Engineer: The target is antibiotic biosynthesis monooxygenase from Bacteroidota: MIVRIVTMEFKRENIEAFKKVFEEKKERIRSFSGCQYLELLQGTDARNNIFTTYSHWQSEEDLNNYRYSDLFKETWTETKALFSKKAVATSFTKLHTLG

The starting antibody Fv, numbered sequentially along each chain, is: VH: EVKLQESGPSLVKPSQTLSLTCSVTGDSVTNVEWSWIRQFPGNRLEYMGFVDEEIPPIYNPSLKSRISITRDTSKNQYYLDLNSVTTEDTAVYYCANDDLEYWGQGTTVTVSS VL: DIELTQSPATLSVTPGNSVSISCRASQSLLFSSGFYSLFWYQQKSHESPRLLIKYASQLASGIPSRFSGSGSGTDFTLSINSVETEDLAVYFCQQEKSLPGTFGGGTKLEIK

In silico complex, binder last:
């Protein structure tokens, strides 16, 4: 299980454009082989131009298969056009889960 | 300010490997998309490929079996290797950043016996 | 693979007049965001290309306001209002909807 976290900061005029990108792509991303969970988070209050995707992948290989896909290439290319700052992406292994 | 500078041989023999270096200042090669573009005699531009932190290198299909683009973060450089060159590979070679906003000066490479 | 066709191949203009350069794509350049993946570049003799217009209509940093871009779908236009002698160059369109991107064949602007 790999947890992938991508944090993005958008120009404020591009917030709605980004939401459209996610709406158009979210079902295809969630259905991608090896994707086990997907959620989009928005920052609260003054940070509402900051968004984070939180996803679970069965393996590093499955995550890389997604990252090599046309789906990811298209999504990333148009999403990065909307940023105000370079995105930060990190992968984690899950150590503990508490309910 | 981002600055890019190409370096490498100006003359390469057919069947050899063309190896070029792009030296980057003012930004890190891990931060954005870094590209190689070439311009043939007659002005035609061809996007050869790029490297990105988040996706694997993407290559022009016409070059896929011959091209490799790699990075060295410790030197803040990225590289083009083009195998098995022919006279058809004679061009000016440019490195450029994400969205092709900043370009190097270009380096002329002639493939000739 | 998306082909870009520029027209005309060559333009000749008197300084102070206005010109338009066309770029037609073989497929729509529309992203899900509503932006168009179409870029315009200027290349003067013995120089590297210089970015003029991003995403069909956004003026790049440091570019004079006499340059503008318009269009949608598959049809795009670069406009230069009140052409100056320094605008002598070849102009290229480029797309990144289908990666790696492709360039148009170029339009040479000559100054009378």

Analyst: Every structure and binding outcome here comes from prediction, and none has been measured.

Engineer: What happens in the first round, with heavy P56E, light F31D and light Y55E?

Analyst: Together they are predicted to diminish binding. The original residues rest against target Y68, E78 and A81, respectively, and the variant cannot be placed reliably. Trading three rings for acids may cost nonpolar contact, and light D31 could repel target E78. The starting design remains the parent sequence.

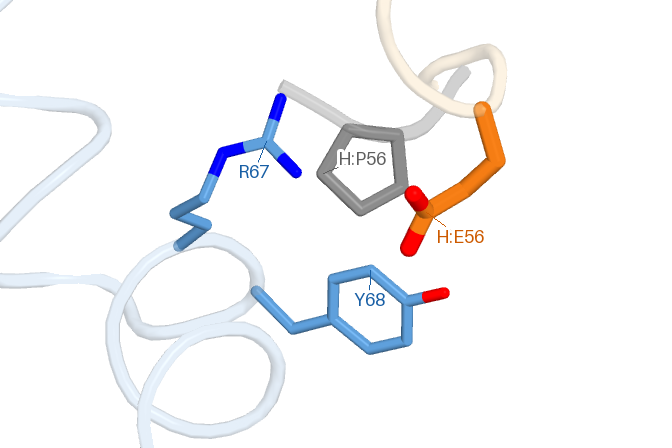
Heavy P56E is overlaid on the earlier pose near target R67 and Y68, with the old side chain gray, the new one orange and target residues blue. These views use one predicted model apiece and draw its polar contacts as dashes; some don't hold up in repeat predictions, and the text doesn't count them.

Engineer: What about heavy I55A with light S33G and L99N?

Analyst: The modelled interaction gets weaker, so these are dropped. Heavy I55 lies against target F72, while the two light residues only graze the target. Alanine may be too short to reach that ring, though the new pose is too uncertain to tell.

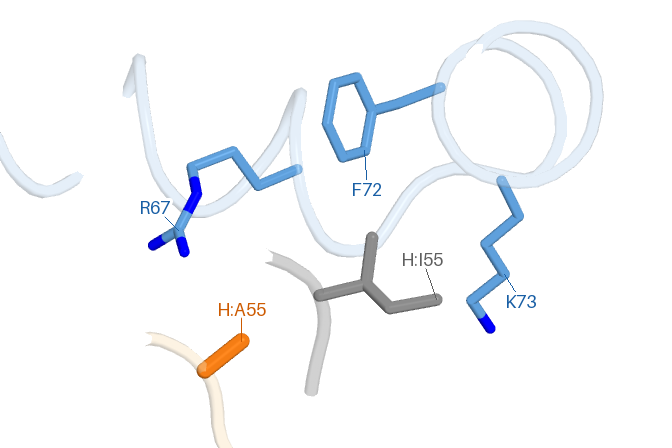
Heavy I55A is overlaid on the earlier pose beside target R67, F72 and K73.

Engineer: And heavy I55L with light F31D and F35L?

Analyst: That variant is less likely to bind, by the model, and is set aside. The replaced side chains meet target F72, E78 and L82, respectively. With three contacts altered and no dependable pose, no single change can be blamed.

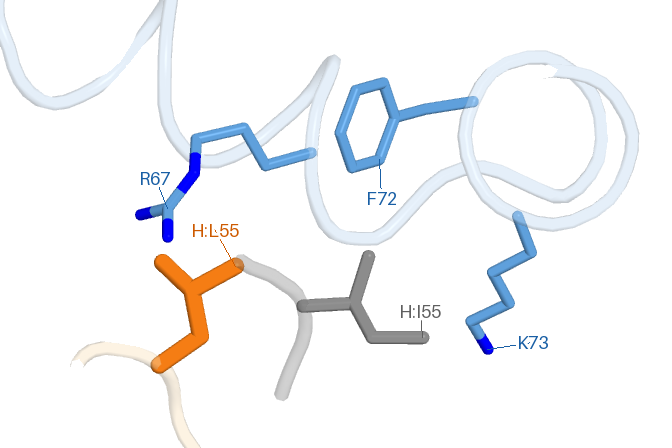
Heavy I55L is superimposed on the earlier pose with target R67, F72 and K73.

Engineer: What does heavy V32M do alone?

Analyst: It is predicted to be tolerated, with no gain, so valine stays. Either side chain only brushes target K86, which may be why the extra length matters little.

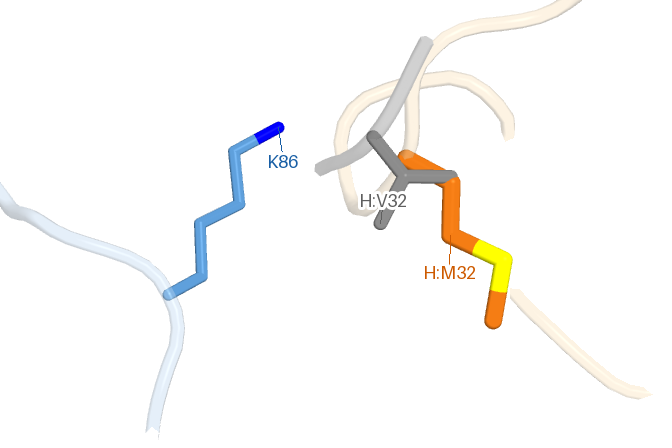
Heavy V32M appears beside target K86.

Engineer: How do light F31I, S32N and F35G fare?

Analyst: They are predicted to be severely damaging and are discarded. Light S32 fits against target V21 and E24 and has a backbone hydrogen bond with E78, while the phenylalanines cover target E78 and L82. The variant's placement is uncertain, but enlarging the serine while removing both rings could upset the loop's fit.

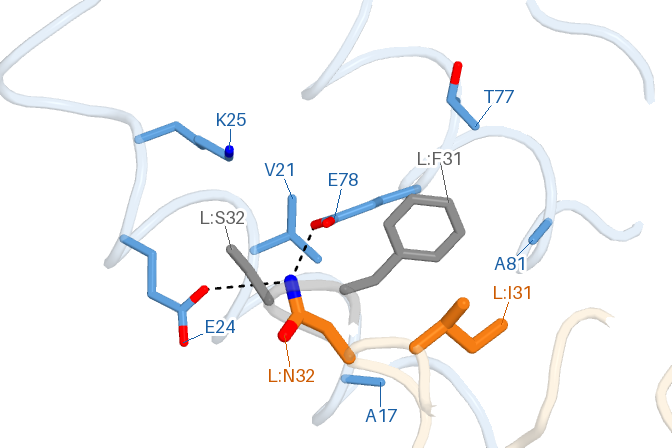
Light S32N and F31I are shown with target A17, V21, E24, K25, T77, E78 and A81.

Engineer: What if the only change is light F35S?

Analyst: The predicted effect is neutral, and the parent sequence stands. Serine gives up the contact with target L82, and light Y55 leaves target A81, while light L99 gains contact with target K73. The phenylalanine seems dispensable here.

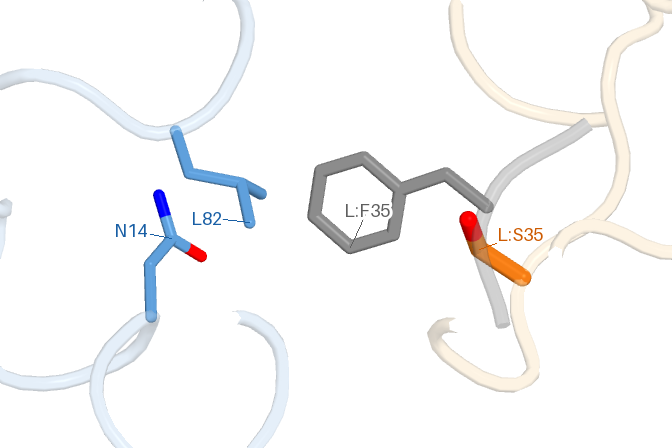
Light F35S is drawn with target N14 and L82.

Engineer: And light Y55F?

Analyst: It is predicted to boost binding and joins the parent sequence. Both rings sit on target A81, whose nonpolar methyl group may suit a partner without a hydroxyl. Light F35 also gains contact with target A17, although light K54 comes near the like charge of target K11.

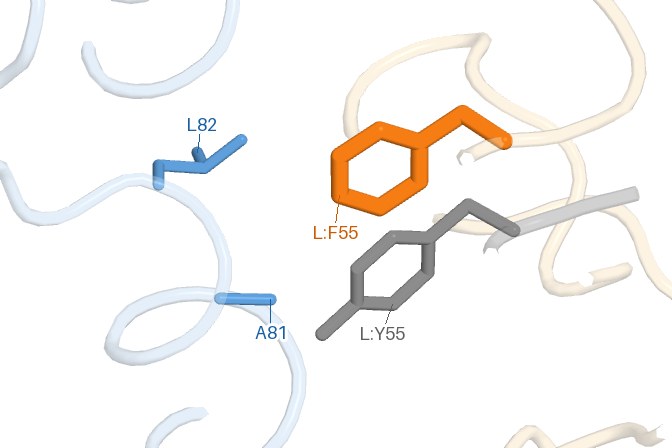
Light Y55F appears with target A81 and L82.

Engineer: What comes of heavy N31I and V32A?

Analyst: The modelled interaction is about as strong as before, so neither is kept. Heavy N31 has no steady partner, and heavy V32 only skims target K86. Both replacements press against that lysine, and heavy I31 adds a backbone hydrogen bond to it. These contacts don't explain the lack of gain.

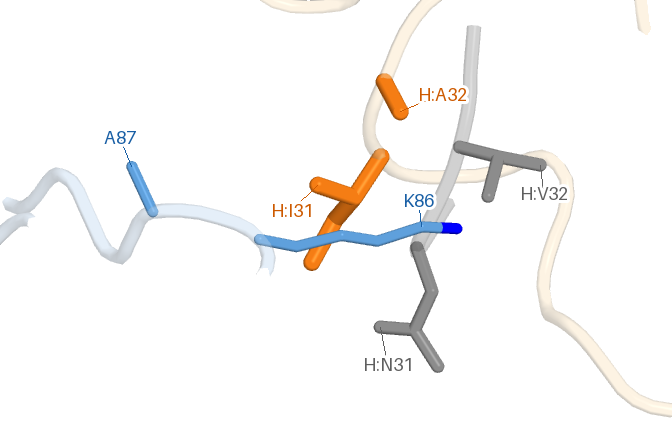
Heavy N31I and V32A are shown near target K86 and A87, with the old binder overlaid on the new pose.

Engineer: How about heavy I55D with light F31K and F35L?

Analyst: The predicted effect is strongly negative, and the parent sequence holds. Beforehand, heavy I55 touches target F72, light F31 touches target E78, and light F35 spans target A17 and L82. No trustworthy pose emerges afterward. A charge beside the aromatic target F72 is one plausible cost.

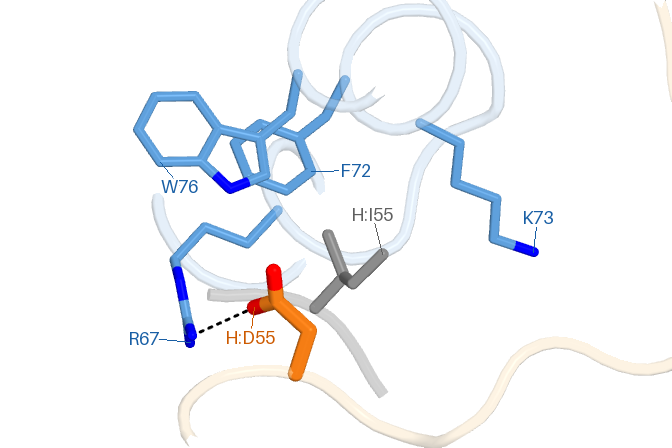
Heavy I55D is drawn among target R67, F72, K73 and W76.

Engineer: Suppose light F35L comes with light F31G instead?

Analyst: That pair is predicted to be advantageous and is carried forward. Glycine scarcely reaches target E78, and leucine keeps target A17 but loses L82. Meanwhile, heavy I55 gains target W76. Smaller light side chains may let the heavy chain settle better, but the two changes cannot be separated.

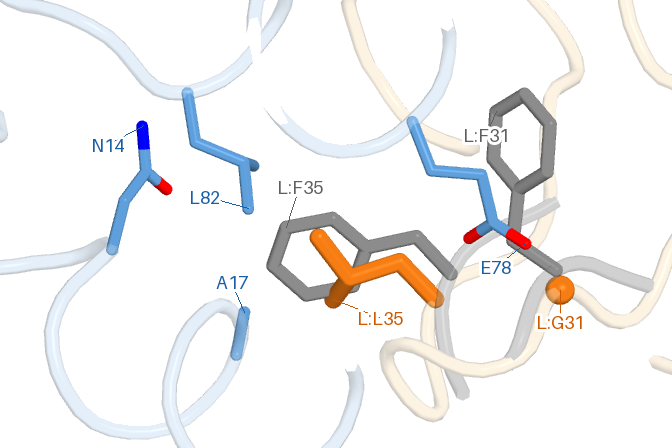
Light F35L and F31G appear with target N14, A17, E78 and L82.

Engineer: What does a round with heavy I55L and light Y36H give?

Analyst: The modelled interaction weakens, so both are dropped. Heavy I55 nestles against target F72, K73 and W76, whereas leucine meets target R4 instead, and heavy T30 loses target F83. Light position 36 has no steady contact either way. Isoleucine's branching may fit the aromatic patch better, though an indirect effect of histidine remains possible.

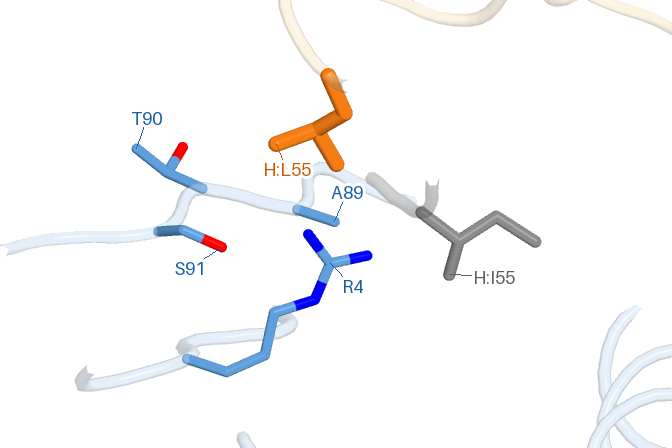
Heavy I55L is shown with target R4, A89, T90 and S91, with the old binder overlaid on the new pose.

Engineer: And heavy E53D and D99Q with light L35Y?

Analyst: The predicted effect is positive, and all three enter the parent sequence. Tyrosine keeps leucine's contact with target A17, reaches L82, and hydrogen bonds to target N14 and the E13 backbone. Heavy D53 preserves the salt bridge to target K86, and heavy position 99 still only grazes target K80 and A81. A ring with a polar tip looks useful, but this round doesn't isolate it.

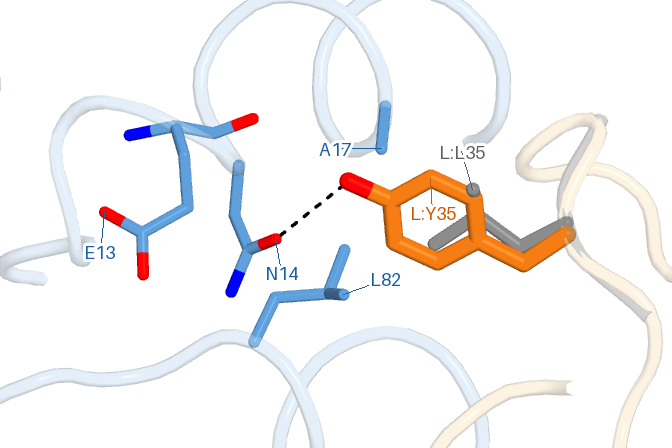
Light L35Y is drawn with target E13, N14, A17 and L82.

Engineer: What follows from heavy V32M and E33D with light G31Q?

Analyst: This variant is more likely to bind, by the model, and becomes the parent sequence. Heavy E33 pairs with target K80, while the shorter aspartate bridges both K80 and K86. Heavy D98 also gains a salt bridge to target K80, and light Q31 lies against target E78, which glycine hardly reaches. Heavy M32 loses valine's close fit against both lysines, and several hydrogen bonds rearrange. Better charge pairing may outweigh the losses, though the credit is shared.

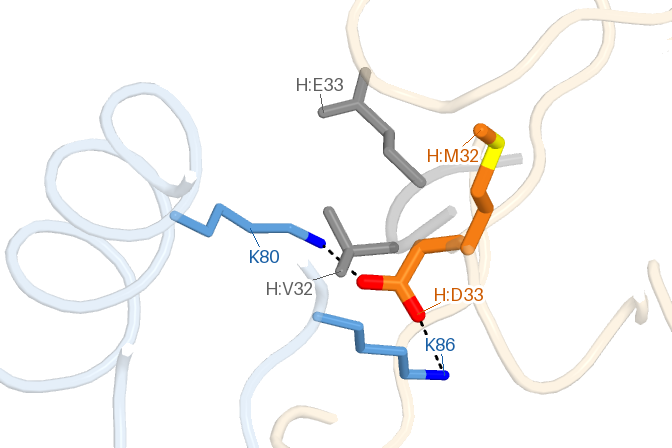
Heavy V32M and E33D appear beside target K80 and K86.

Engineer: What about heavy D33S and D98Y with light L99E?

Analyst: They are predicted to diminish binding and are not kept. Both aspartates' salt bridges vanish, leaving serine hydrogen bonded to target K80 and tyrosine resting on it. Light E99 loses leucine's contact with target T77. Neutral groups probably compensate the target's lysines less well, despite new contacts from heavy M32 to target W76 and F83.

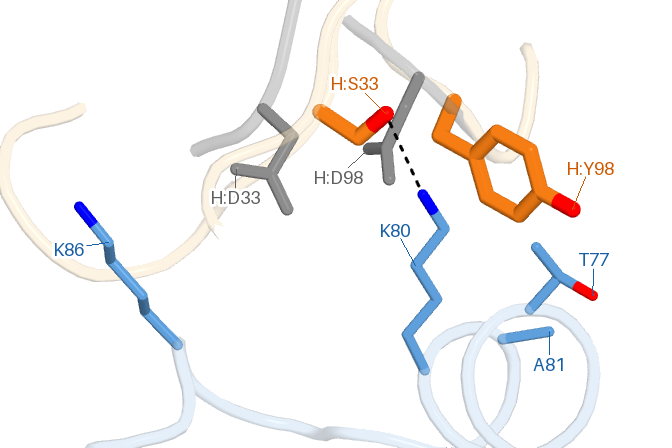
Heavy D98Y and D33S are shown with target T77, K80, A81 and K86.

Engineer: And light G34Y?

Analyst: It is predicted to be damaging, so glycine stays. Glycine only brushes target K20, while tyrosine covers target E16, A17 and K20. Elsewhere, heavy E54 loses its backbone hydrogen bond with target R67 and heavy I55 loses target K73, although heavy Q99 gains hydrogen bonds. The added bulk may shift the antibody or strain a loop that needs glycine's flexibility.

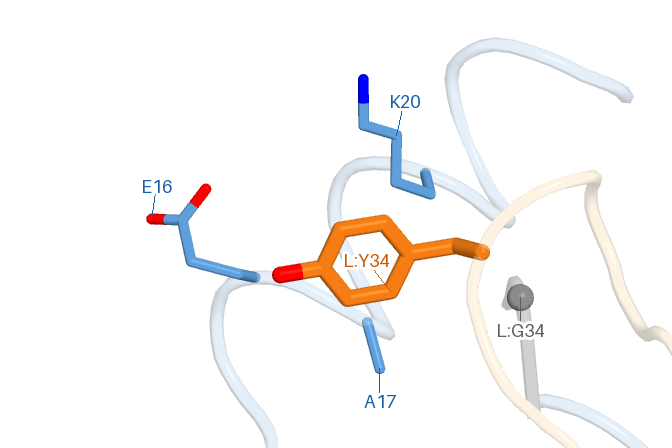
Light G34Y is drawn with target E16, A17 and K20.

Engineer: Which design comes out best overall?

Analyst: The one carrying heavy V32M, E33D, E53D and D99Q with light F31Q, F35Y and Y55F. By the model, it is far more likely to bind than the start, and its interface is confidently predicted: VH: EVKLQESGPSLVKPSQTLSLTCSVTGDSVTNMDWSWIRQFPGNRLEYMGFVDDEIPPIYNPSLKSRISITRDTSKNQYYLDLNSVTTEDTAVYYCANDQLEYWGQGTTVTVSS VL: DIELTQSPATLSVTPGNSVSISCRASQSLLQSSGYYSLFWYQQKSHESPRLLIKFASQLASGIPSRFSGSGSGTDFTLSINSVETEDLAVYFCQQEKSLPGTFGGGTKLEIK

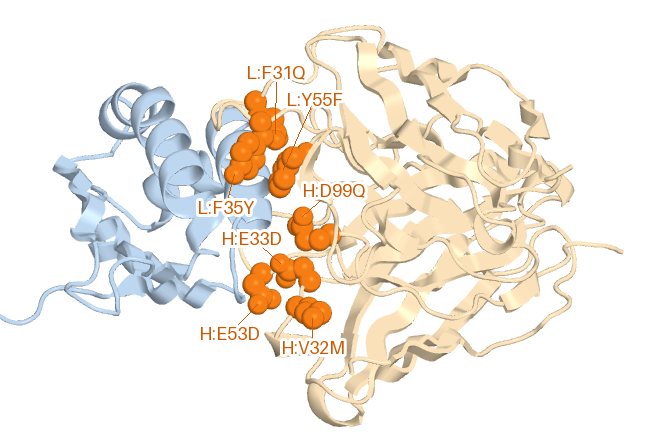
The whole final complex shows the target in pale blue and the binder in pale orange, with side chains that differ from the start as orange spheres.

Engineer: What does this target want from a binder?

Analyst: The predictions favor acids facing its basic residues: heavy D33, D52, D53 and D98 around target K80 and K86, and heavy E54 at target R4 and R67. Beside those, they favor nonpolar side chains, with heavy I55 on target F72 and W76, heavy P56 on target Y68 and heavy I58 on target K73.

On the light chain, they favor small polar S32 and S33 and uncharged Q31 near target E78, a hydrogen bonding ring at 35 by target N14, phenylalanine at 55 by target L82, and leucine at 99 on target T77.

They disfavor tyrosine at light 34. Replacing heavy I55, removing the acids at heavy 33 and 98, or putting a charge at light 31 also looks unfavorable, though that evidence comes only from combined changes.